# Side-chain swaps in a minibinder for enoyl-CoA hydratase

The target is an enoyl-CoA hydratase from Pseudomonadota.

Target sequence: MSNLRDAVGLCLRYGRPDSQYQTEFEPATGAVWTYFNQKGVACYSPGLLKAMCAHDERLIANGGRIEIEGEMREVNYYVTASRTPGVFNLGGDLSLFMLLIKSRERDALAHYAKLCIDVQYPRSQSFFSPMLTSIALVQGDALGGGFECALASDLIVAEESAQLGFPEILFNLFPGMGAYSLLSRRIGMRAAEDLILSGKILQACKLHEMGIVDVLAPNGLGEATVREWIAANAKRRNGMQAAFRARRLVQPVTREELDGIVELWVDAAMRLGERELKMMSRLARAQARRMEHEHAASGAEPVQSELAPMTESLAAVM

Starting binder sequence: MSSSSSSSSRRVKKIAKLVFEVYEEEVEDVFDDDDSEYAEWIVQFWLARFLTILPDILELIGL

Predicted complex (target, then binder):
Amino acid sequence: MSNLRDAVGLCLRYGRPDSQYQTEFEPATGAVWTYFNQKGVACYSPGLLKAMCAHDERLIANGGRIEIEGEMREVNYYVTASRTPGVFNLGGDLSLFMLLIKSRERDALAHYAKLCIDVQYPRSQSFFSPMLTSIALVQGDALGGGFECALASDLIVAEESAQLGFPEILFNLFPGMGAYSLLSRRIGMRAAEDLILSGKILQACKLHEMGIVDVLAPNGLGEATVREWIAANAKRRNGMQAAFRARRLVQPVTREELDGIVELWVDAAMRLGERELKMMSRLARAQARRMEHEHAASGAEPVQSELAPMTESLAAVM
Amino acid sequence: MSSSSSSSSRRVKKIAKLVFEVYEEEVEDVFDDDDSEYAEWIVQFWLARFLTILPDILELIGL
């Protein structure tokens, strides 16, 4: 009975309220809840990447602790989700890519890609904390870099109808910020490459059957499912965190591997031609238009019936 | 330093010019479809995007 107040909303917000990366701490579980909170397209803008890096660097520098209201708090769970209805994260900043590629700004594009790895690599290492489990809560579309972020987590919890995939091959690119490294270690190289090169977008239930999504949640119950999982596994936290560290020793993902693949990605991106750049622009516009409708409806239940899913938008620009 | 600074300023102007080129191409593409409301939306999209993306571009190129 006393736990109802703890479960209902004893979260301590910290960081800036209008940040693209909102953060809260739940004392009852030792969980940080982080939320993508982009103002426009729900993608990895440079501003979002920097906000994530700044937060995560403080966590790492403090040995897996976060200062909240003048008090250092141990972080035992790091949950990442989104404030955008129907979207976890749509991936790379396509309008930025198009402008940098058209302007031949290879070094700027490489700098952006490095920021992506600065986010991904520590996440793939549970932020170097032996006391922390990272959880991706995927309640909506997780495409390209969005899927890669989820794959960097120790645990992926997804709502049944969420859609995940790597559309990059459809505009003659590939997912360069962890897909090969992280997915292949979960399901093997052949299955990972088949998914990456197909451009297929799959529902979370199918990805659960494939061994990629760890926990399915009923639609609308993602946060509750994460809290139930944490409660159910509280007595085994030490053992599970040790096991996840052992997993990383058996199949290590190094910064060097991620950096090497990003270099291939930058080179491939710089070779895109006008046809691919027009496809990229049409997708960026479709993403922005969808986000305008989602944000306009955010005060009520999300309204998705009038807009095509992102997967249909990708097919249309092909 | 002086050479580096001059080069960076020219790169920013090049990118700004390309934003207008992208806008022109995309308006032309939609104008062929005869959807003037969508064409106006595209103009607003790229103008707003330019204003928000420029600080990011400056930081990425080292300014």

All structures here are computer models, and every effect on binding is predicted from them rather than measured.

## Ile57 to Leu

Problem: A colleague expects swapping Ile57 to Leu to weaken binding relative to the starting design, our first template. Do the predictions agree?

Solution: No, predicted binding is comparable, so the template stays. Ile57, in the binder's second helix, only grazes target Leu96, whereas leucine rests against both Leu96 and Leu100. Other contacts come and go, with binder Lys14 losing its hydrogen bond to the backbone of target Ser103. The gains and losses may cancel.

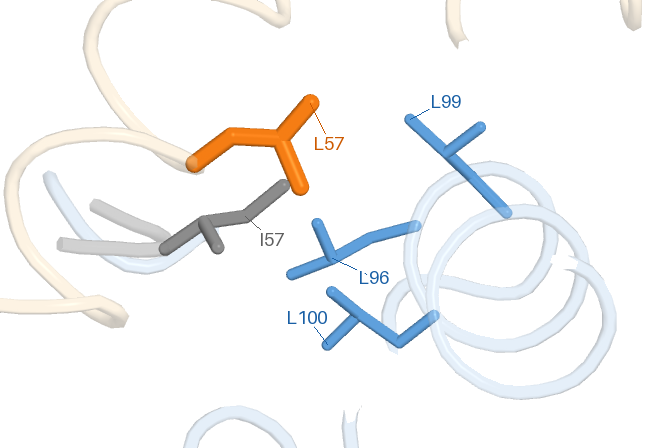
Ile57 to Leu, with the old side chain gray, the new one orange, and target Leu96, Leu99 and Leu100 blue. Each close-up shows one of several predicted models, with close polar atoms joined by dashes; the description keeps to bonds found in a majority of the models.

## Ile15 to Met and Phe45 to Leu

Problem: Where does a mutant with Ile15 to Met and Phe45 to Leu stand relative to the template?

Solution: Behind it in predicted binding, so neither swap is kept. In the template, first-helix Ile15 brushes target Ser103, and second-helix Phe45 lies against target Arg285 and Ala288. The mutant cannot be placed reliably on the target. Losing the broad aromatic ring is a plausible cause, but the methionine could also contribute.

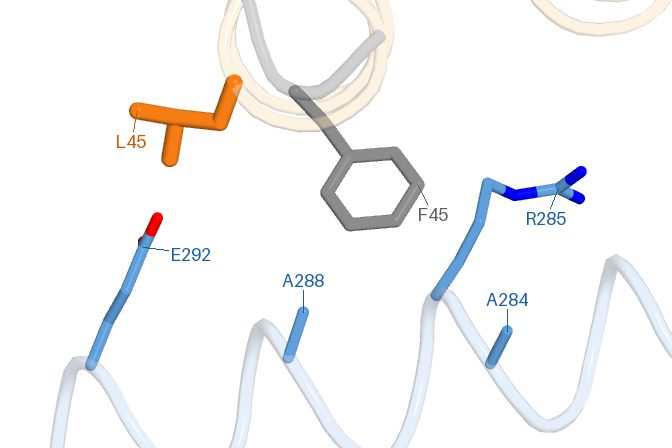
Phe45 to Leu, laid onto the template's pose, near target Ala284, Arg285, Ala288 and Glu292.

## Leu18 to Ile and Glu59 to Ile

Problem: Could swapping Leu18 to Ile and Glu59 to Ile boost affinity?

Solution: No, predicted binding stays about level, and the template is unchanged. In the first helix, position 18 keeps its contact with target Ser103 but loses Lys102. In the second, position 59 gives up a salt bridge to target Lys50, while still touching that lysine and adding Pro46. New nonpolar contact may make up for the lost charge pair.

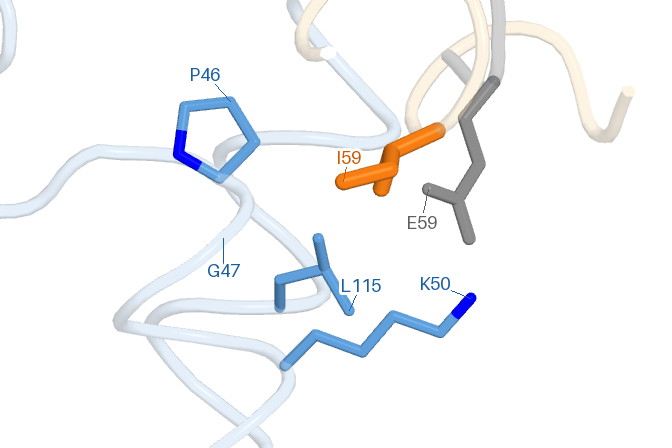
Glu59 to Ile beside target Pro46, Gly47, Lys50 and Leu115.

## Leu60 to Tyr

Problem: How does Leu60 to Tyr change binding?

Solution: It erodes predicted binding and is dropped. Leu60, near the end of the second helix, nestles among target Leu96, Ala108, His111 and Tyr112, and its backbone hydrogen-bonds to His111. The mutant has no dependable bound model. Tyrosine's larger ring and polar hydroxyl probably fit this mostly hydrophobic pocket poorly.

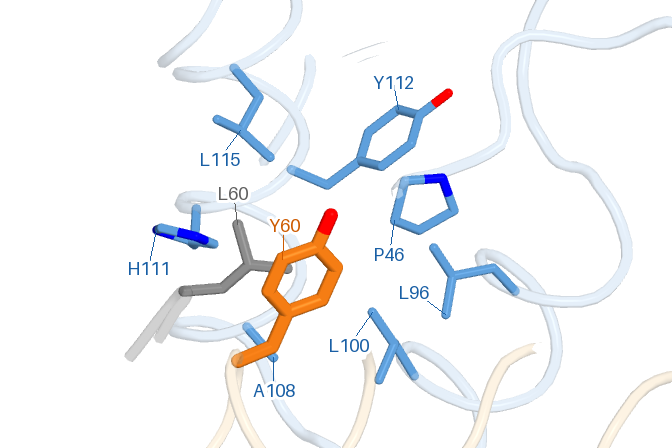
Leu60 to Tyr among target Leu96, Leu100, Ala108, His111 and Tyr112.

## Asp56 to Ile

Problem: What's the verdict on Asp56 to Ile?

Solution: Unfavourable, with weaker predicted binding, so the template stands. Asp56, in the second helix, leans on target Pro46. A nonpolar side chain might seem a good partner for proline, yet the mutant's placement is uncertain. That contact does not explain the loss, though nearby target Lys50 may favor an acidic neighbor.

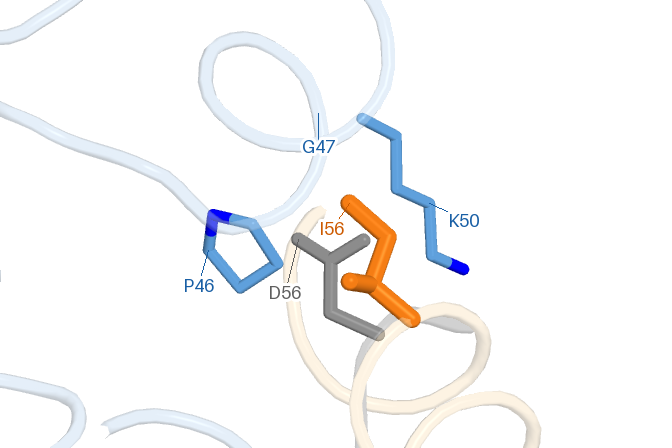
Asp56 to Ile next to target Pro46, Gly47 and Lys50.

## Arg11 to Gln and Asp56 to Asn

Problem: Is it true, as a colleague thinks, that Arg11 to Gln with Asp56 to Asn binds more poorly than the template?

Solution: Yes, the prediction agrees, and both swaps are discarded. Arg11, in the first helix, forms a salt bridge with target Glu105 that neutral glutamine cannot make. Asparagine keeps the shape of Asp56 but removes its charge. With no trustworthy pose to inspect, either lost charge could be responsible.

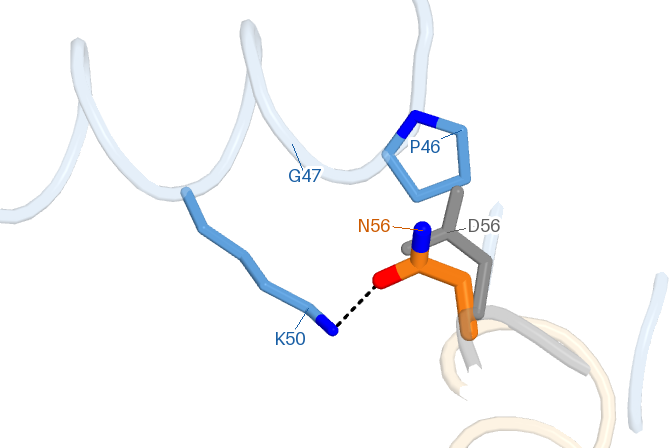
Asp56 to Asn next to target Pro46, Gly47 and Lys50.

## Ile42 to Phe and Asp56 to Glu

Problem: How does a mutant with Ile42 to Phe and Asp56 to Glu compare with the template?

Solution: It is far ahead in predicted binding and becomes the new template. In the second helix, Ile42 touches target Arg285, whereas Phe42 meets Ala288. Glu56, one carbon longer than aspartate, keeps the contact with target Pro46 and adds a hydrogen bond to the Gly47 backbone, although it lies near the like charge of target Asp93.

The whole binder also shifts. Its Val22, Tyr38 and Trp41 gain contacts with target Leu99, Glu292 and Met291, respectively, while its Lys14 leaves target Ser103. The benefit may come from this new seating, and neither swap can claim it alone.

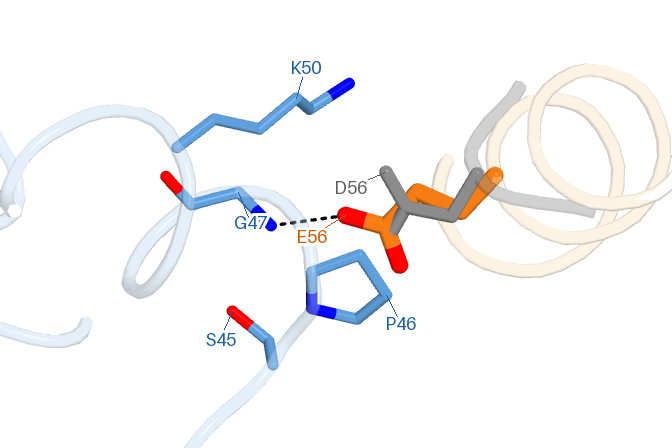
Asp56 to Glu beside target Ser45, Pro46, Gly47 and Lys50.

## Asp29 to Glu and Asp33 to Glu

Problem: Could Asp29 to Glu together with Asp33 to Glu strengthen binding?

Solution: Yes, the pair is predicted to boost binding, and this mutant becomes the template. Both aspartates, late in the first helix, hardly reach target Arg285. Both glutamates form salt bridges with it, and Glu29 also pairs with target Lys278. The extra length seems to bring the same charge within range. Binder Tyr38 also gains a hydrogen bond to the backbone of target Arg289.

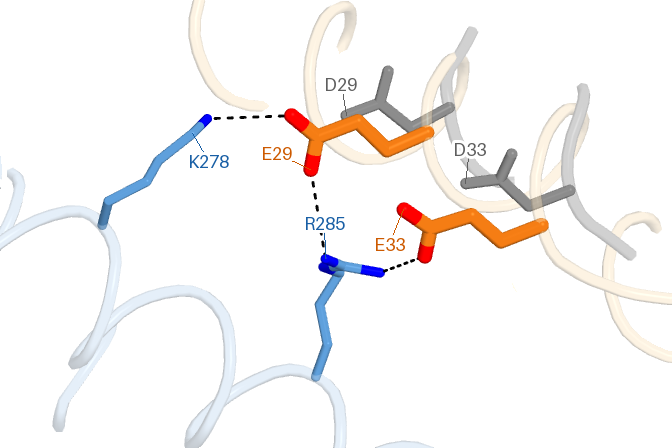
Asp29 to Glu and Asp33 to Glu with target Lys278 and Arg285.

## Ile57 to Asp

Problem: Briefly, what does Ile57 to Asp do to binding?

Solution: It severely erodes predicted binding, so isoleucine stays. In the current template, Ile57 sits against target Leu96, Leu99 and Leu100. The mutant yields no convincing pose, probably because burying a charge among leucines strips away its water without supplying a partner. The earlier tolerance of leucine here fits that reading.

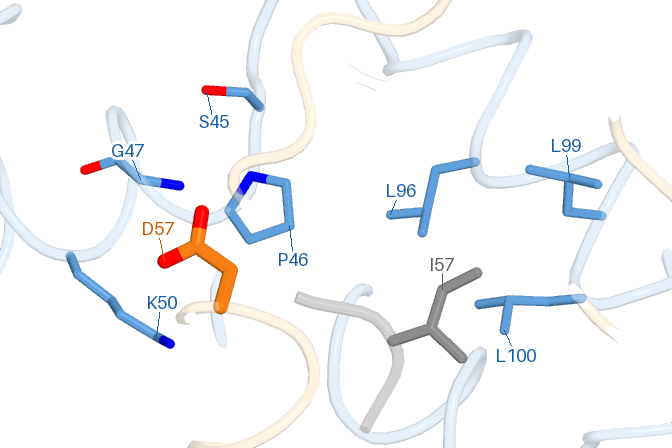
Ile57 to Asp, laid onto the template's pose, with target Pro46, Leu96, Leu99 and Leu100.

## Arg11 to Gln and Glu56 to Ser

Problem: What's the verdict on Arg11 to Gln combined with Glu56 to Ser?

Solution: Very unfavourable, with much weaker predicted binding, and the template is retained. The swaps remove the charge that pairs with target Glu105 and shorten the side chain lying on target Pro46. No reliable pose emerges. Both mutants containing Gln11 also lose the acid at position 56, so the importance of Arg11 itself remains unresolved.

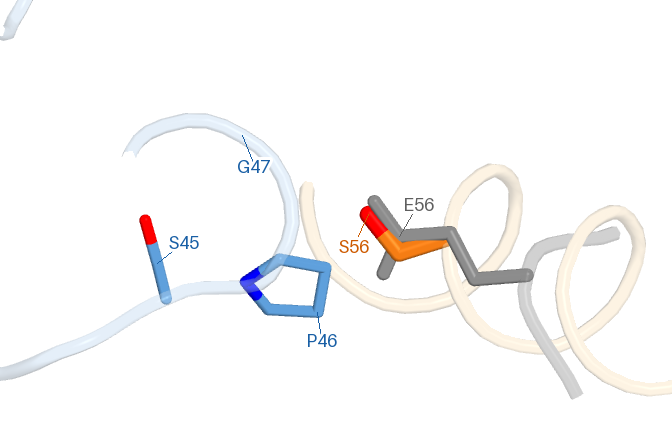
Glu56 to Ser near target Ser45, Pro46 and Gly47.

## Trp41 to Arg and Ile53 to Val

Problem: A colleague suspects that Trp41 to Arg with Ile53 to Val weakens binding. Is that so?

Solution: Yes, modelled binding is weaker, and these second-helix swaps are left behind. Trp41 covers target Ala288, Met291 and Glu292. Arginine makes a salt bridge with Glu292 but loses the other two. Val53 keeps isoleucine's contacts with target Leu96 and Leu99 but loses Ser95. Binder Tyr38 also lets go of target Arg289, while binder Glu33 gains a salt bridge to it. The new charge pairs apparently do not repay the lost packing.

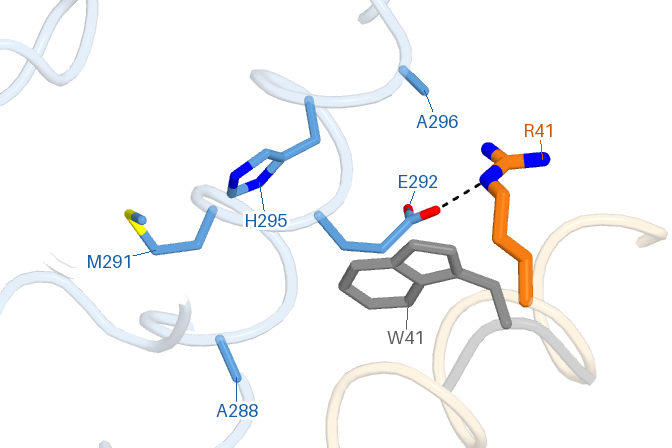
Trp41 to Arg facing target Ala288, Met291, Glu292 and His295.

## Tyr38 to Asn and Phe42 to Tyr

Problem: Where do Tyr38 to Asn and Phe42 to Tyr leave the binder relative to the template?

Solution: Far behind in predicted binding, so the template holds. Tyr38, early in the second helix, lies against target Arg289 and Glu292 and hydrogen-bonds to the Arg289 backbone. The smaller asparagine scarcely reaches either. Tyr42 keeps the contact with target Ala288 and adds Arg289, but Asp34 in the binder's loop loses its salt bridge to that arginine. Disruption around Arg289 is a likely cause, with either swap possibly involved.

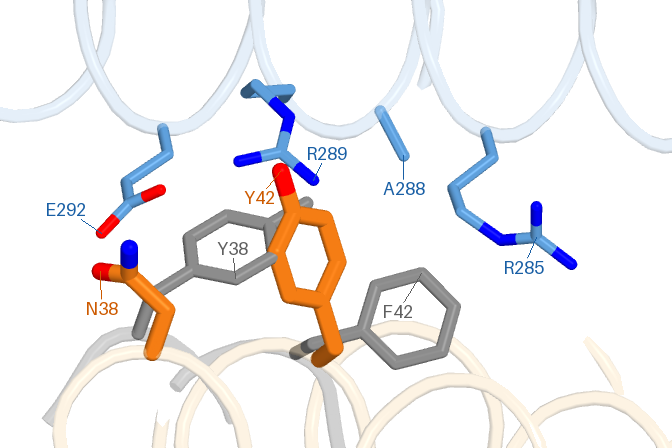
Tyr38 to Asn and Phe42 to Tyr beside target Arg285, Ala288, Arg289 and Glu292.

## Ile53 to Ala and Ile57 to His

Problem: Could Ile53 to Ala plus Ile57 to His raise affinity?

Solution: No, predicted affinity falls sharply, and the mutant is set aside. Between them, the two isoleucines cover target Ser95, Leu96, Leu99 and Leu100. Alanine offers much less surface and histidine is more polar, so the pair probably serves this oily patch poorly. The mutant's own contacts cannot be modelled with confidence.

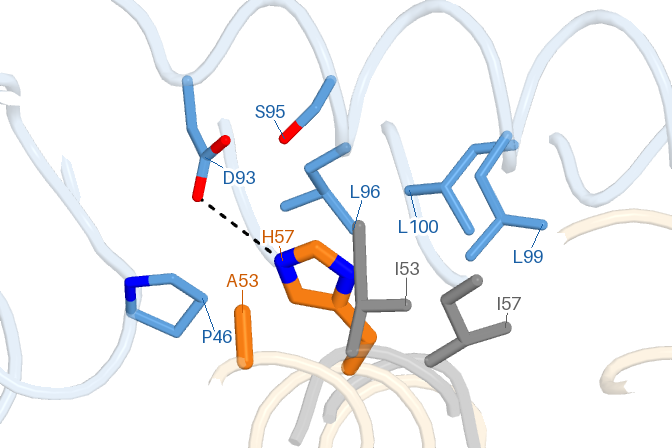
Ile53 to Ala and Ile57 to His with target Ser95, Leu96, Leu99 and Leu100.

## Glu26 to Val and Trp46 to Phe

Problem: In short, how do Glu26 to Val and Trp46 to Phe affect binding?

Solution: They greatly erode predicted binding and are not carried forward. First-helix Glu26 hydrogen-bonds to target Ser281 and rests on Arg285, while second-helix Trp46 only skims target Ser95. Valine's side chain cannot make that hydrogen bond, which may explain the loss. However, the mutant's pose is unsettled, and the smaller ring at position 46 could matter too.

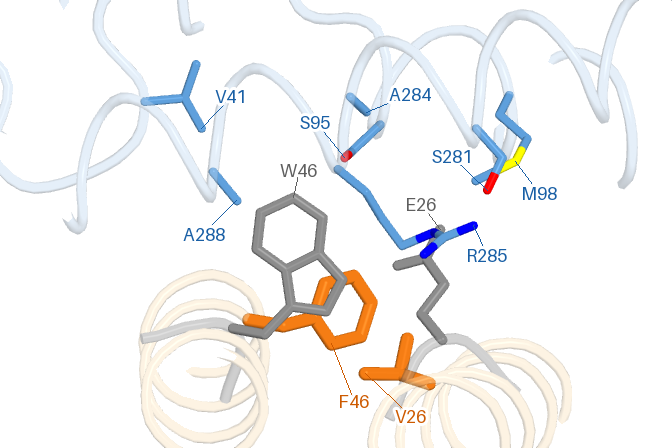
Glu26 to Val and Trp46 to Phe, laid onto the template's pose, with target Val41, Ser95, Ser281 and Arg285.

## Arg49 to His

Problem: What's the verdict on Arg49 to His?

Solution: Favourable: predicted binding improves, making this the new template. Arg49, midway along the second helix, forms a salt bridge with target Asp93. Histidine gives that up, settles against target Val41 and Ser95, and hydrogen-bonds to Ser95. Binder Glu25 gains a salt bridge with target Lys278, and binder Phe50 meets target Leu99 as binder Ile53 leaves it. A compact polar ring may let the surfaces fit better than a long arginine does.

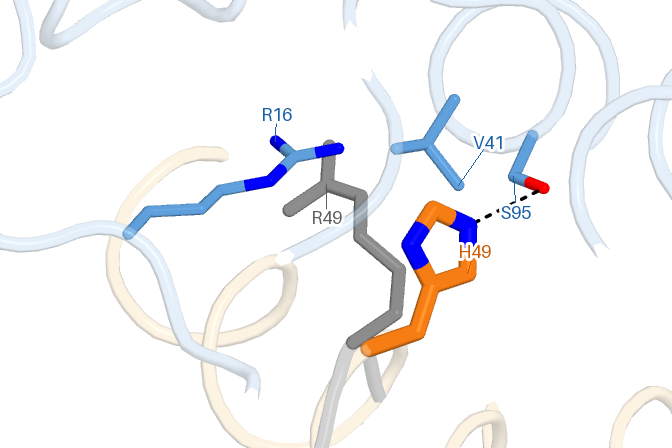
Arg49 to His, with the old binder laid onto the new pose, near target Arg16, Val41 and Ser95.

## Glu37 to Asp and Ile53 to Val

Problem: A colleague believes that Glu37 to Asp with Ile53 to Val binds more poorly than the template. Would you agree?

Solution: Yes, predicted binding is far weaker, so the template stays. Position 37, in the second helix, has no lasting target contact with either side chain. Position 53 moves from target Ser95 to Leu96. Binder Glu25 and Glu29 lose their salt bridges to target Lys278, and binder His49 loses target Val41, although binder Glu26 gains a bridge to target Arg285. The local contacts do not readily explain so large a drop. Both Val53 mutants fare worse, but each carries another swap.

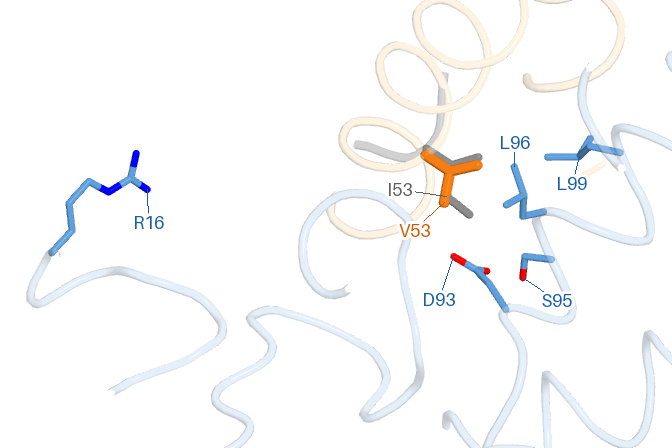
Ile53 to Val near target Asp93, Ser95, Leu96 and Leu99.

## The resulting design and the target's preferences

The best design overall carries Asp29 to Glu, Asp33 to Glu, Ile42 to Phe, Arg49 to His and Asp56 to Glu. Its interface is modelled with confidence, and it is predicted to bind far better than the starting design.

Final binder sequence: MSSSSSSSSRRVKKIAKLVFEVYEEEVEEVFDEDDSEYAEWFVQFWLAHFLTILPEILELIGL

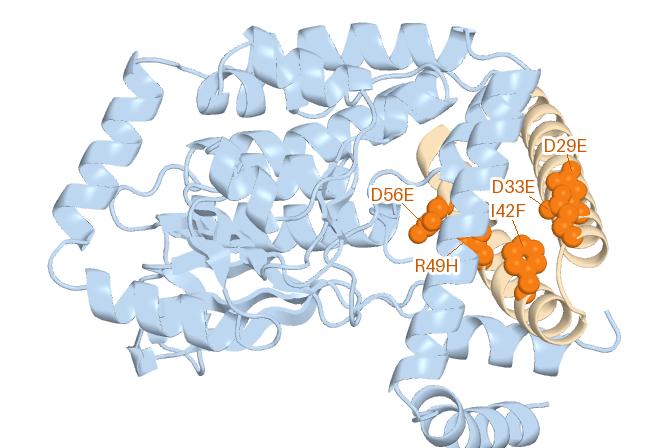
The final complex, with the target pale blue, the binder pale orange, and side chains that differ from the start as orange spheres.

The predictions favor acidic binder residues at 25, 26, 29, 33 and 34, facing target Lys278, Ser281, Arg285 and Arg289, with glutamate's reach preferred for the 29 and 33 pair. Beside them, they favor aromatic residues at 38, 41, 42 and 45 against the target helix running from Arg285 to His295, although that evidence comes from paired swaps.

The target's Leu96, Leu99 and Leu100 suit aliphatic partners: isoleucine or leucine at binder position 57, and leucine at 60, in the pocket by target His111 and Tyr112. At the polar edge of this patch, the predictions favor histidine at 49 and an acid at 56, where glutamate reaches the target backbone. Binder Ile53 and Arg11 are prudent to keep, though neither is tested alone.

The predictions argue against a charge at 57, tyrosine at 60, a neutral side chain at 56, and giving up aromatic packing. A salt bridge alone is a poor guide on this target, since a mutant can gain one and fall behind in predicted binding, or lose one and move ahead.